Target, a bacterial histidine triad (HIT) protein: MDHSECIFCKIARGEIPCAKIYETQNILSFLDISPSAPGHALIIPKAHFPTVLEVDPALGPDLITAFGKVGRAVMAATGATGMNVMLNCNESAGQVVFHTHWHVIPRIEGDGLRLWPGGKYDSMQEMSALAEKIRALVA

Starting design, an 82-residue minibinder: SLGPAEERRMNKAALITYQMILKDAQEQVARIEAKIAAIQKADGDGPKGKDRIRRLRAHRAPLLAYEASLQDQIADTKKALQ

This is the structural model for those sequences.
Amino acid sequence: MDHSECIFCKIARGEIPCAKIYETQNILSFLDISPSAPGHALIIPKAHFPTVLEVDPALGPDLITAFGKVGRAVMAATGATGMNVMLNCNESAGQVVFHTHWHVIPRIEGDGLRLWPGGKYDSMQEMSALAEKIRALVA
Amino acid sequence: SLGPAEERRMNKAALITYQMILKDAQEQVARIEAKIAAIQKADGDGPKGKDRIRRLRAHRAPLLAYEASLQDQIADTKKALQ
């Protein structure tokens, strides 16, 4: 992705204004302009990583700190009793802007947002075989 | 609350943001359309091809809804800037 064509890069550089709510040296958070609920925030690294799979692990503490600070502030400001912190990785998961970002979505009982249905394995052997395959691929 | 000049500045920023995100969404839809066309050409009416196309159309549906929402927001924002 060309960084000059990335909307989140432009926002992080200050070229396009946003409803900023939190900023550090490496992290920016601002309100989603098309929110799922009032107070729906985004948290982004200022550096351009197309998906979470490319993120520098050194940002881990900064990201965890941002989740907590933004999450508490969003819930307090909206009266929400909970939140989702979620990320879409790649098109099949619904990622549209390829500058990695986490959603912080305030939640209240009965707000109509749904969990996906669960499934099951045909057997414990099938589940164990898949776990082994995944374990062997974890680098 | 925002004054008139700052409100106008924020509306201009919103317009640019919606337009750039819409372009990204449109590019994804175009890729899905290309995949559907390729399967139709290769497999015709085969049951495996029909299932793959059904899944691609299901993935496309929320993107089309998002495009429509962004287009509505663009139109509203342009009116606010008049």

The site on the target included Ile7, Lys10, Glu91 and Ser92 in helices, and loop residues including Ile16 to Cys18, Ile33 and Gln95 to Val97. The binder lay across it mainly through helix 1, with support from helix 2. All structures and binding effects described here were computed rather than measured. Each trial mutated the binder's parent sequence, the best design up to that point, and was compared with it.

## Trial 1

Ile16Leu in helix 1 was combined with His59Gln in helix 2. Binder Ile16 had grazed target Ile16, while His59 had hydrogen-bonded to the backbone of target Glu91 and packed against Ser92. The pair seemed to leave predicted affinity lower. Leu16 made fuller contact with target Ile16, but Gln59 hardly reached Glu91 or Ser92. The lost hydrogen bond may have outweighed the added packing, although the mutations were not tested separately.

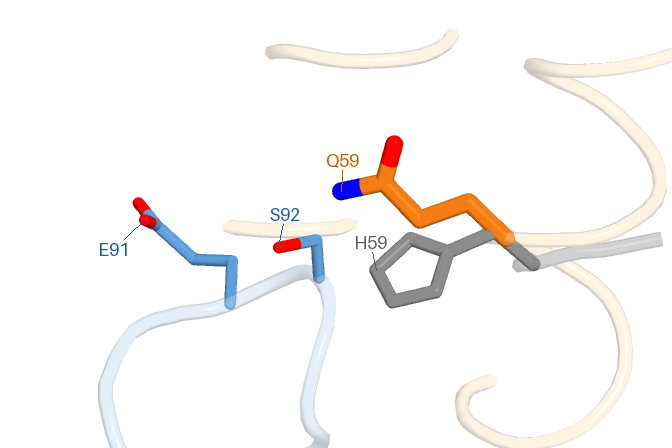
His59Gln beside target Glu91 and Ser92, with the old side chain in gray, the new one in orange and target residues in blue. Only one of the repeated predictions is pictured each time, with dashes for its possible hydrogen bonds; the discussion ignores those that don't recur across predictions.

## Trial 2

Ala25Phe replaced a helix 1 residue in light contact with target Val96. All told, the variant was predicted to bind far more weakly. It could not be placed reliably on the target, possibly because the space beside Val96 was too small for an aromatic ring.

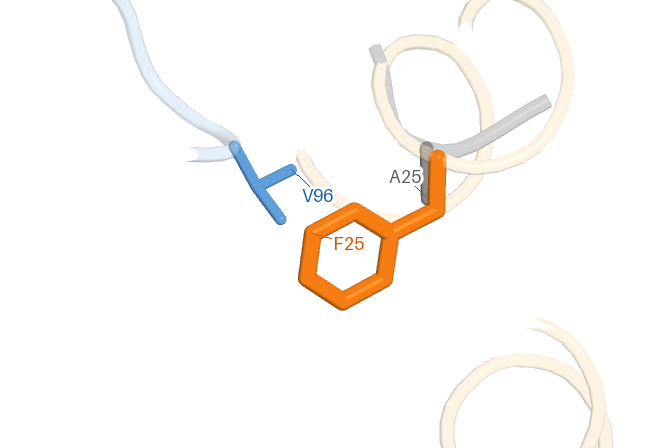
Ala25Phe, overlaid on the parent's pose, beside target Val96.

## Trial 3

Arg9Pro changed a helix 1 residue that rested against target Pro17. Predicted binding was severely impaired, and no dependable bound structure emerged. Proline lacks the backbone amide hydrogen that a helix uses, so it may have distorted helix 1 as well as removing the arginine's contact.

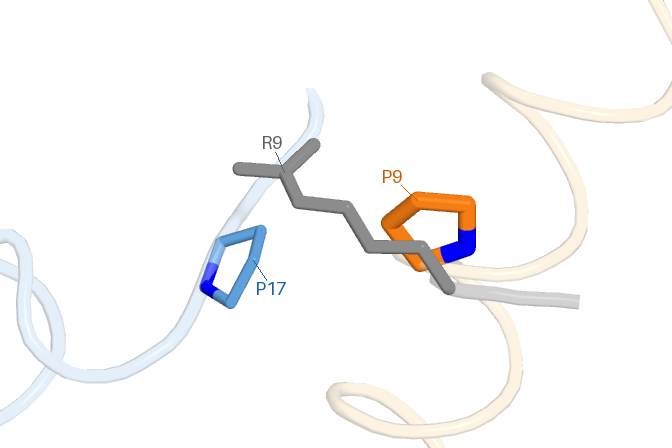
Arg9Pro, overlaid on the parent's pose, beside target Pro17.

## Trial 4

Ala13Met and Ala14Val enlarged neighbors in helix 1, the first packed against target Pro17 and the second just reaching Ile33. Together they appeared to leave computed affinity much lower. The binding geometry became uncertain. Crowding where the helix ran close to the target was plausible, but either mutation could have been responsible.

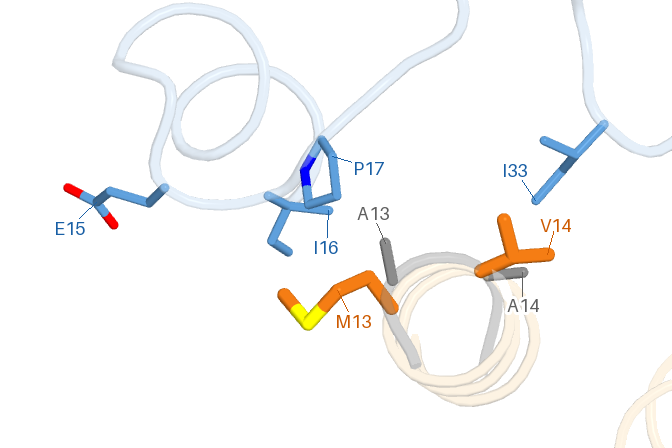
Ala13Met and Ala14Val with target Glu15, Ile16, Pro17 and Ile33.

## Trial 5

Thr17Asn and Asp24Val altered helix 1, where Thr17 had lain against target Ile7 and Ile33, and Asp24 against Val96. Overall, the variant bound far more weakly in the model and had no well-defined placement. Asparagine may have suited the isoleucines poorly, lacking threonine's methyl group, but its effect could not be separated from that of Val24.

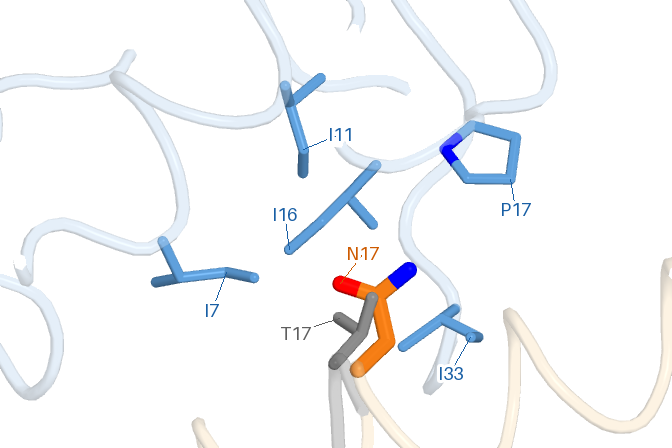
Thr17Asn with target Ile7, Ile11, Ile16, Pro17 and Ile33.

## Trial 6

Ile21Thr shortened the helix 1 side chain that packed against target Val97. Modelled binding was impaired, and the complex was too uncertain for contacts to be assigned. The smaller, more polar threonine probably covered this hydrophobic surface less well.

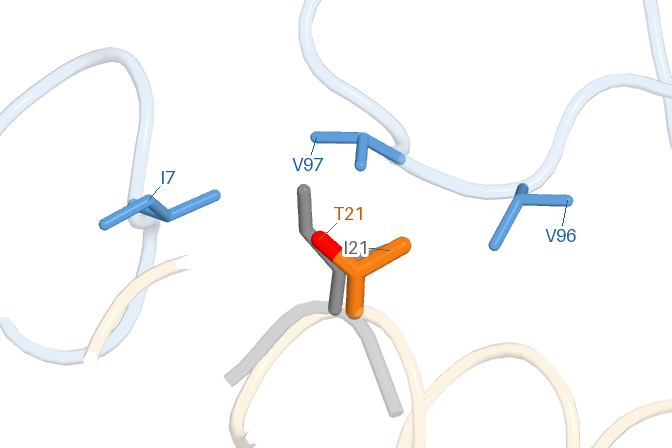
Ile21Thr with target Ile7, Val96 and Val97.

## Trial 7

Gln28Arg in helix 1 was paired with Leu70Lys in helix 2. Gln28 had packed against target Glu91 and hydrogen-bonded to the backbone of Gln95 and Val96, while Leu70 had brushed target Ser34. The pair seemed to leave predicted affinity far lower, with no reliable binding mode. Arginine may have fitted the loop poorly despite the nearby glutamate, or lysine may have disturbed the binder's own packing.

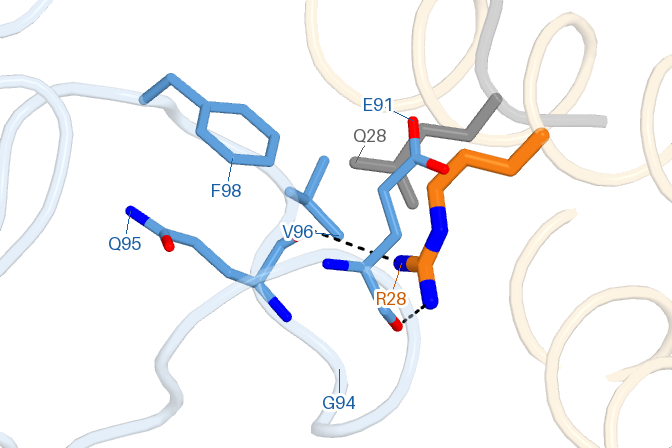
Gln28Arg with target Glu91, Gly94, Gln95, Val96 and Phe98.

## Trial 8

Arg31Lys exchanged the helix 1 residue that formed a salt bridge with target Glu91. On balance, the variant was predicted to bind about as well as the parent sequence, which was retained. Lys31 made the same salt bridge, suggesting that either long, positively charged side chain could serve.

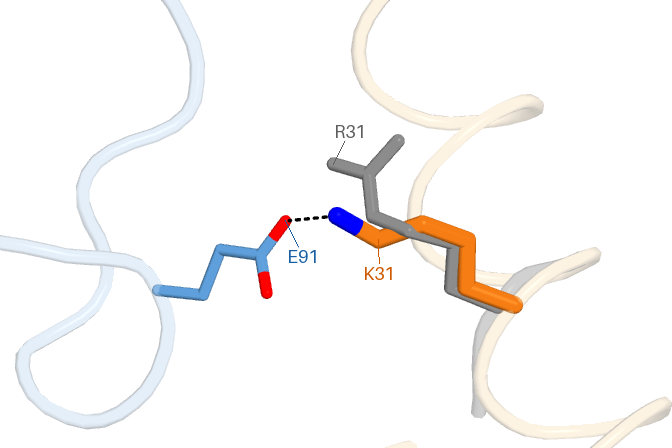
Arg31Lys beside target Glu91.

## Trial 9

Ala13Gly removed a helix 1 methyl group that sat against target Pro17. Predicted binding was improved, and the variant became the parent sequence. Gly13 only skimmed target Ile16 and Pro17, but binder Met10 now packed against Pro17. Losing the methyl group may have let the helix settle better against this loop, offsetting glycine's usual cost to helix stability.

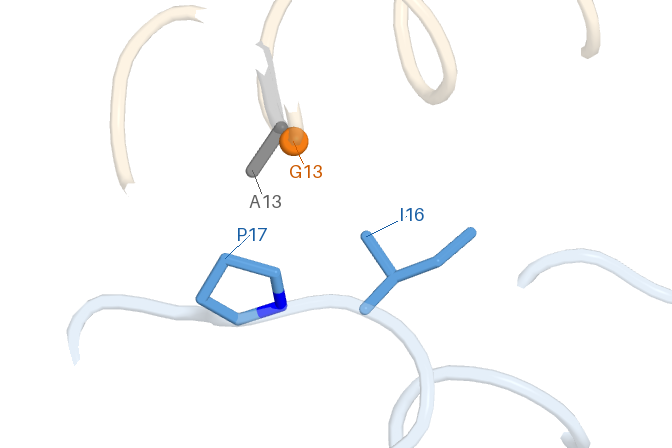
Ala13Gly beside target Ile16 and Pro17.

## Trial 10

Gln73Gly removed a helix 2 side chain in marginal contact with target Ile33. It appeared to leave computed affinity much lower, and the binder's position on the target was unresolved. So slight a contact did not explain a loss of this size.

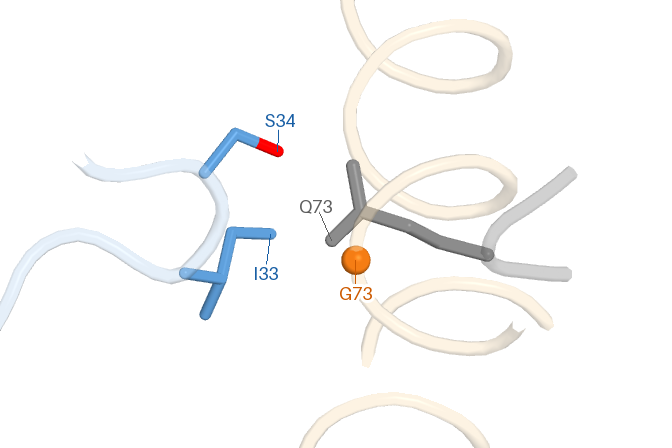
Gln73Gly near target Ile33 and Ser34.

## Trial 11

Gln28Ile replaced the helix 1 glutamine, which in this parent sequence packed against target Glu91 and hydrogen-bonded to the Gln95 backbone. All told, the variant was predicted to bind more strongly, and it was carried forward. Ile28 gave up the hydrogen bond but packed against both Glu91 and Val96, and binder Met20 gained contact with target Glu5. A compact hydrophobic group beside Val96 was probably worth more than a hydrogen bond that competed with water.

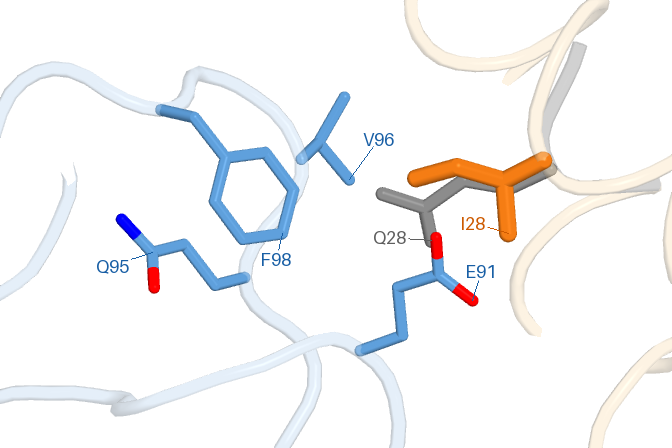
Gln28Ile with target Glu91, Gln95, Val96 and Phe98.

## Trial 12

Thr17Ile changed the helix 1 residue seated against target Ile7 and Ile33. Modelled binding was greatly impaired. Ile17 kept those partners and also reached target Ile11 and Ile16, while binder Met20 lost target Glu5. The larger side chain may have displaced the helix, so that extra local packing came at the expense of the overall fit.

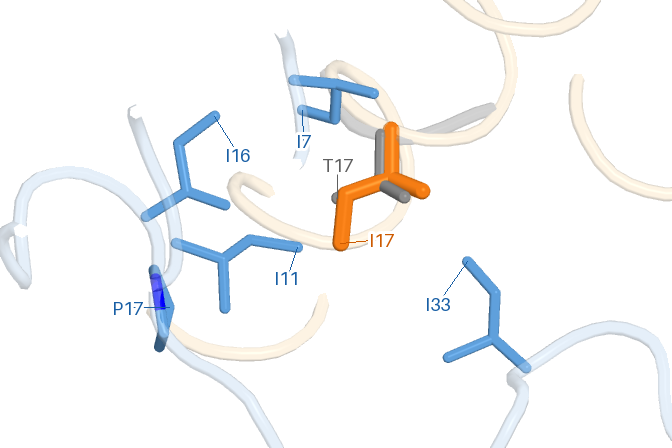
Thr17Ile with target Ile7, Ile11, Ile16, Pro17 and Ile33.

## Trial 13

Lys12Glu in helix 1 was combined with Gln73Gly in helix 2. Lys12 had made no consistent contact with the target, and Gln73 had grazed target Ile33. The pair seemed to leave predicted affinity higher, and both mutations entered the parent sequence. Neither new residue touched the target consistently, so contacts did not explain the gain. Gln73Gly alone had fared badly in trial 10, but that design lacked both Glu12 and Ile28, and the reversal could not be assigned to one mutation.

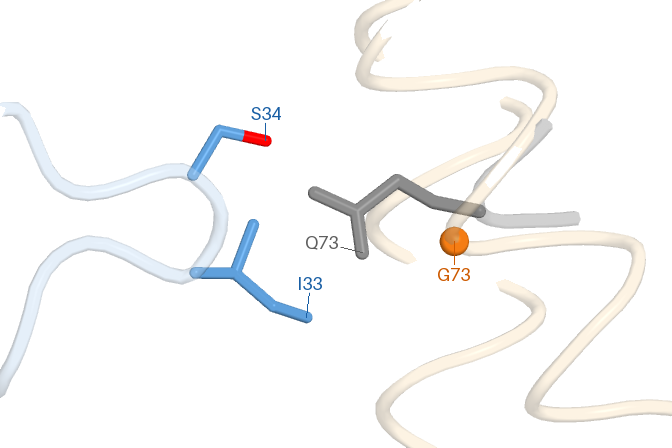
Gln73Gly near target Ile33 and Ser34.

## Trial 14

Ile21Lys placed a charge at the helix 1 position that covered target Val97. Overall, the variant bound far more weakly in the model. Lys21 lay against target Phe8 and Val97 and formed a salt bridge with Asp32. That bridge probably failed to repay the cost of drawing a charged group out of water into largely hydrophobic surroundings.

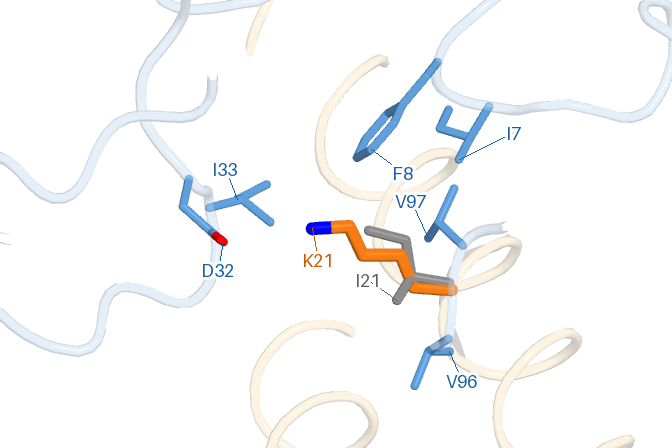
Ile21Lys with target Ile7, Phe8, Asp32, Ile33, Val96 and Val97.

## Trial 15

Ala14Thr and Asp24Thr changed helix 1 residues that had, respectively, brushed target Ile33 and packed against Val96. Predicted binding was sharply impaired. The threonines kept the same contacts, which left the loss unexplained. Their β-branched side chains may have been unfavorable in the helix, though neither was tested alone.

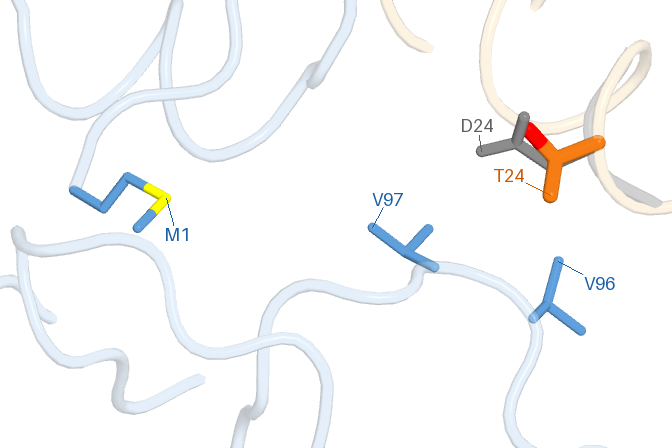
Asp24Thr with target Met1, Val96 and Val97.

## Trial 16

Ala25Ile enlarged the helix 1 alanine that just reached target Val96. It appeared to leave computed affinity lower. Ile25 packed against Val96, but binder Ile21 lost its packing against target Val97, suggesting that the added bulk held the helix away from the loop.

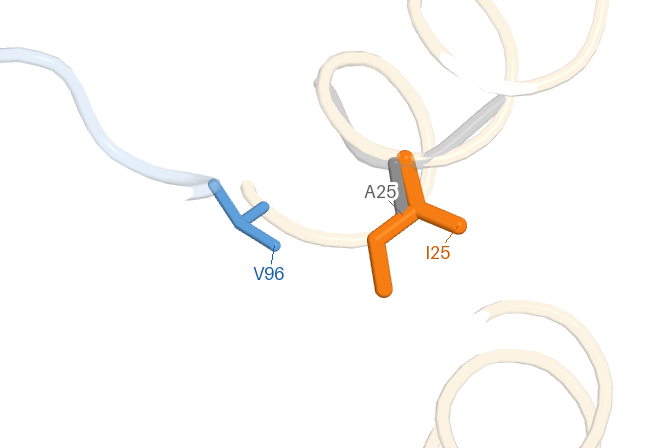
Ala25Ile beside target Val96.

## Trial 17

Gly13Ala restored the starting residue in helix 1, where glycine had lightly touched target Ile16 and Pro17. All told, the variant was predicted to bind more weakly. Ala13 again rested on Pro17, and binder Met10 lost that contact. This mirrored trial 9 and supported the inference that even a methyl group hindered the fit here.

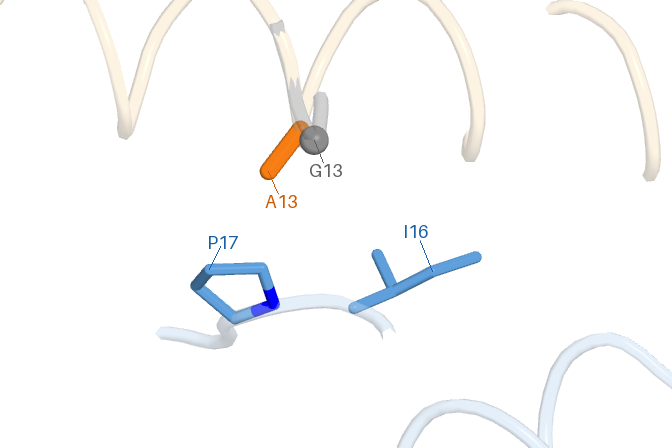
Gly13Ala beside target Ile16 and Pro17.

## Trial 18

Ala25Met put a long, flexible side chain in place of the helix 1 alanine that skimmed target Val96. Modelled binding was impaired, although Met25 packed against Val96. Since phenylalanine and isoleucine had also fared worse than alanine, size was the likely common cause.

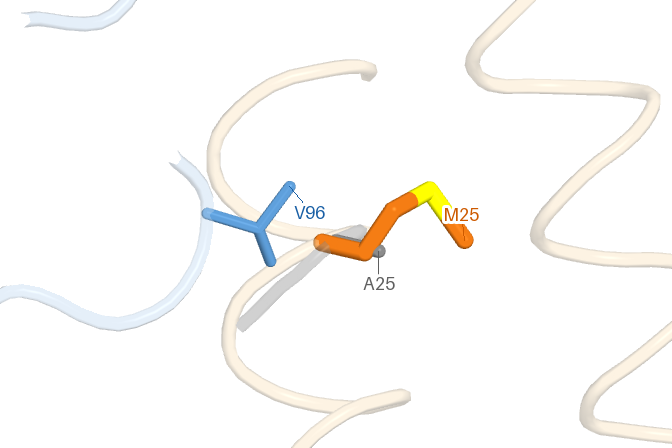
Ala25Met beside target Val96.

## Trial 19

Tyr18Leu was combined with Ile21Thr in helix 1. Tyr18 had packed against target Ile33 and hydrogen-bonded to its backbone, while Ile21 had covered target Val97. The pair seemed to leave predicted affinity lower. Leu18 kept the packing without the hydrogen bond, Thr21 only grazed target Ile7, Val96 and Val97, and binder Thr17 lost its packing against Ile33. Ile21Thr had been unfavorable alone, so any separate cost of Tyr18Leu remained uncertain.

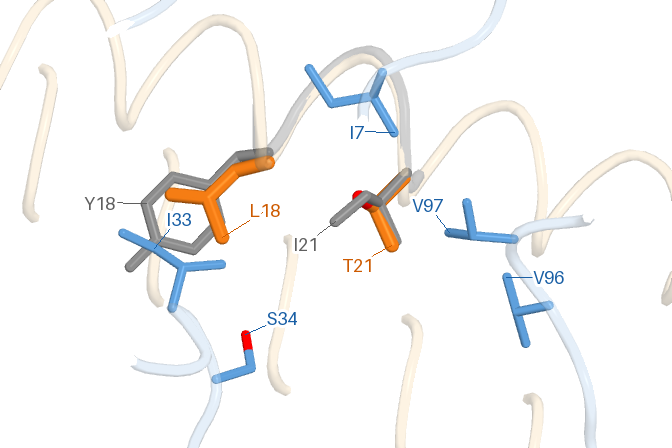
Ile21Thr and Tyr18Leu with target Ile7, Ile33, Ser34, Val96 and Val97.

## Final design and target preferences

The best design was the trial 13 variant, which carried Lys12Glu, Ala13Gly, Gln28Ile and Gln73Gly. It was predicted to bind far better than the starting design, with a confidently modelled interface.

Final sequence: SLGPAEERRMNEGALITYQMILKDAQEIVARIEAKIAAIQKADGDGPKGKDRIRRLRAHRAPLLAYEASLQDGIADTKKALQ

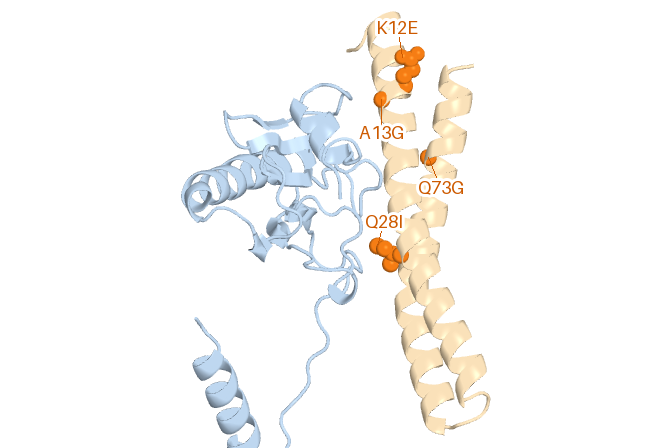
The final complex, with the target in pale blue, the binder in pale orange and side chains that differ from the start as orange spheres.

The predictions favored a close, largely hydrophobic fit along helix 1. Binder Arg9 and Met10 met target Pro17, with glycine preferred at position 13. Modestly sized Thr17 suited target Ile7 and Ile33, flanked by binder Tyr18 on Ile33 and binder Met20 on target Glu5, Ile7 and Lys10. Isoleucine was favored at position 21 against target Val97 and at position 28 against Glu91 and Val96. Target Glu91 paired about equally well with arginine or lysine at position 31, and its backbone hydrogen-bonded to binder His59. Binder Asp24 and Tyr66 also covered target Val96, though their individual contributions, like those of Tyr18 and His59, were not isolated.

The predictions disfavored proline at binder position 9, added bulk at 13, 17 or 25, and polar or charged replacements at 21. Extra packing or a new salt bridge did not by itself improve predicted binding, so a mutation against this target is best judged by how the whole helix sits afterward.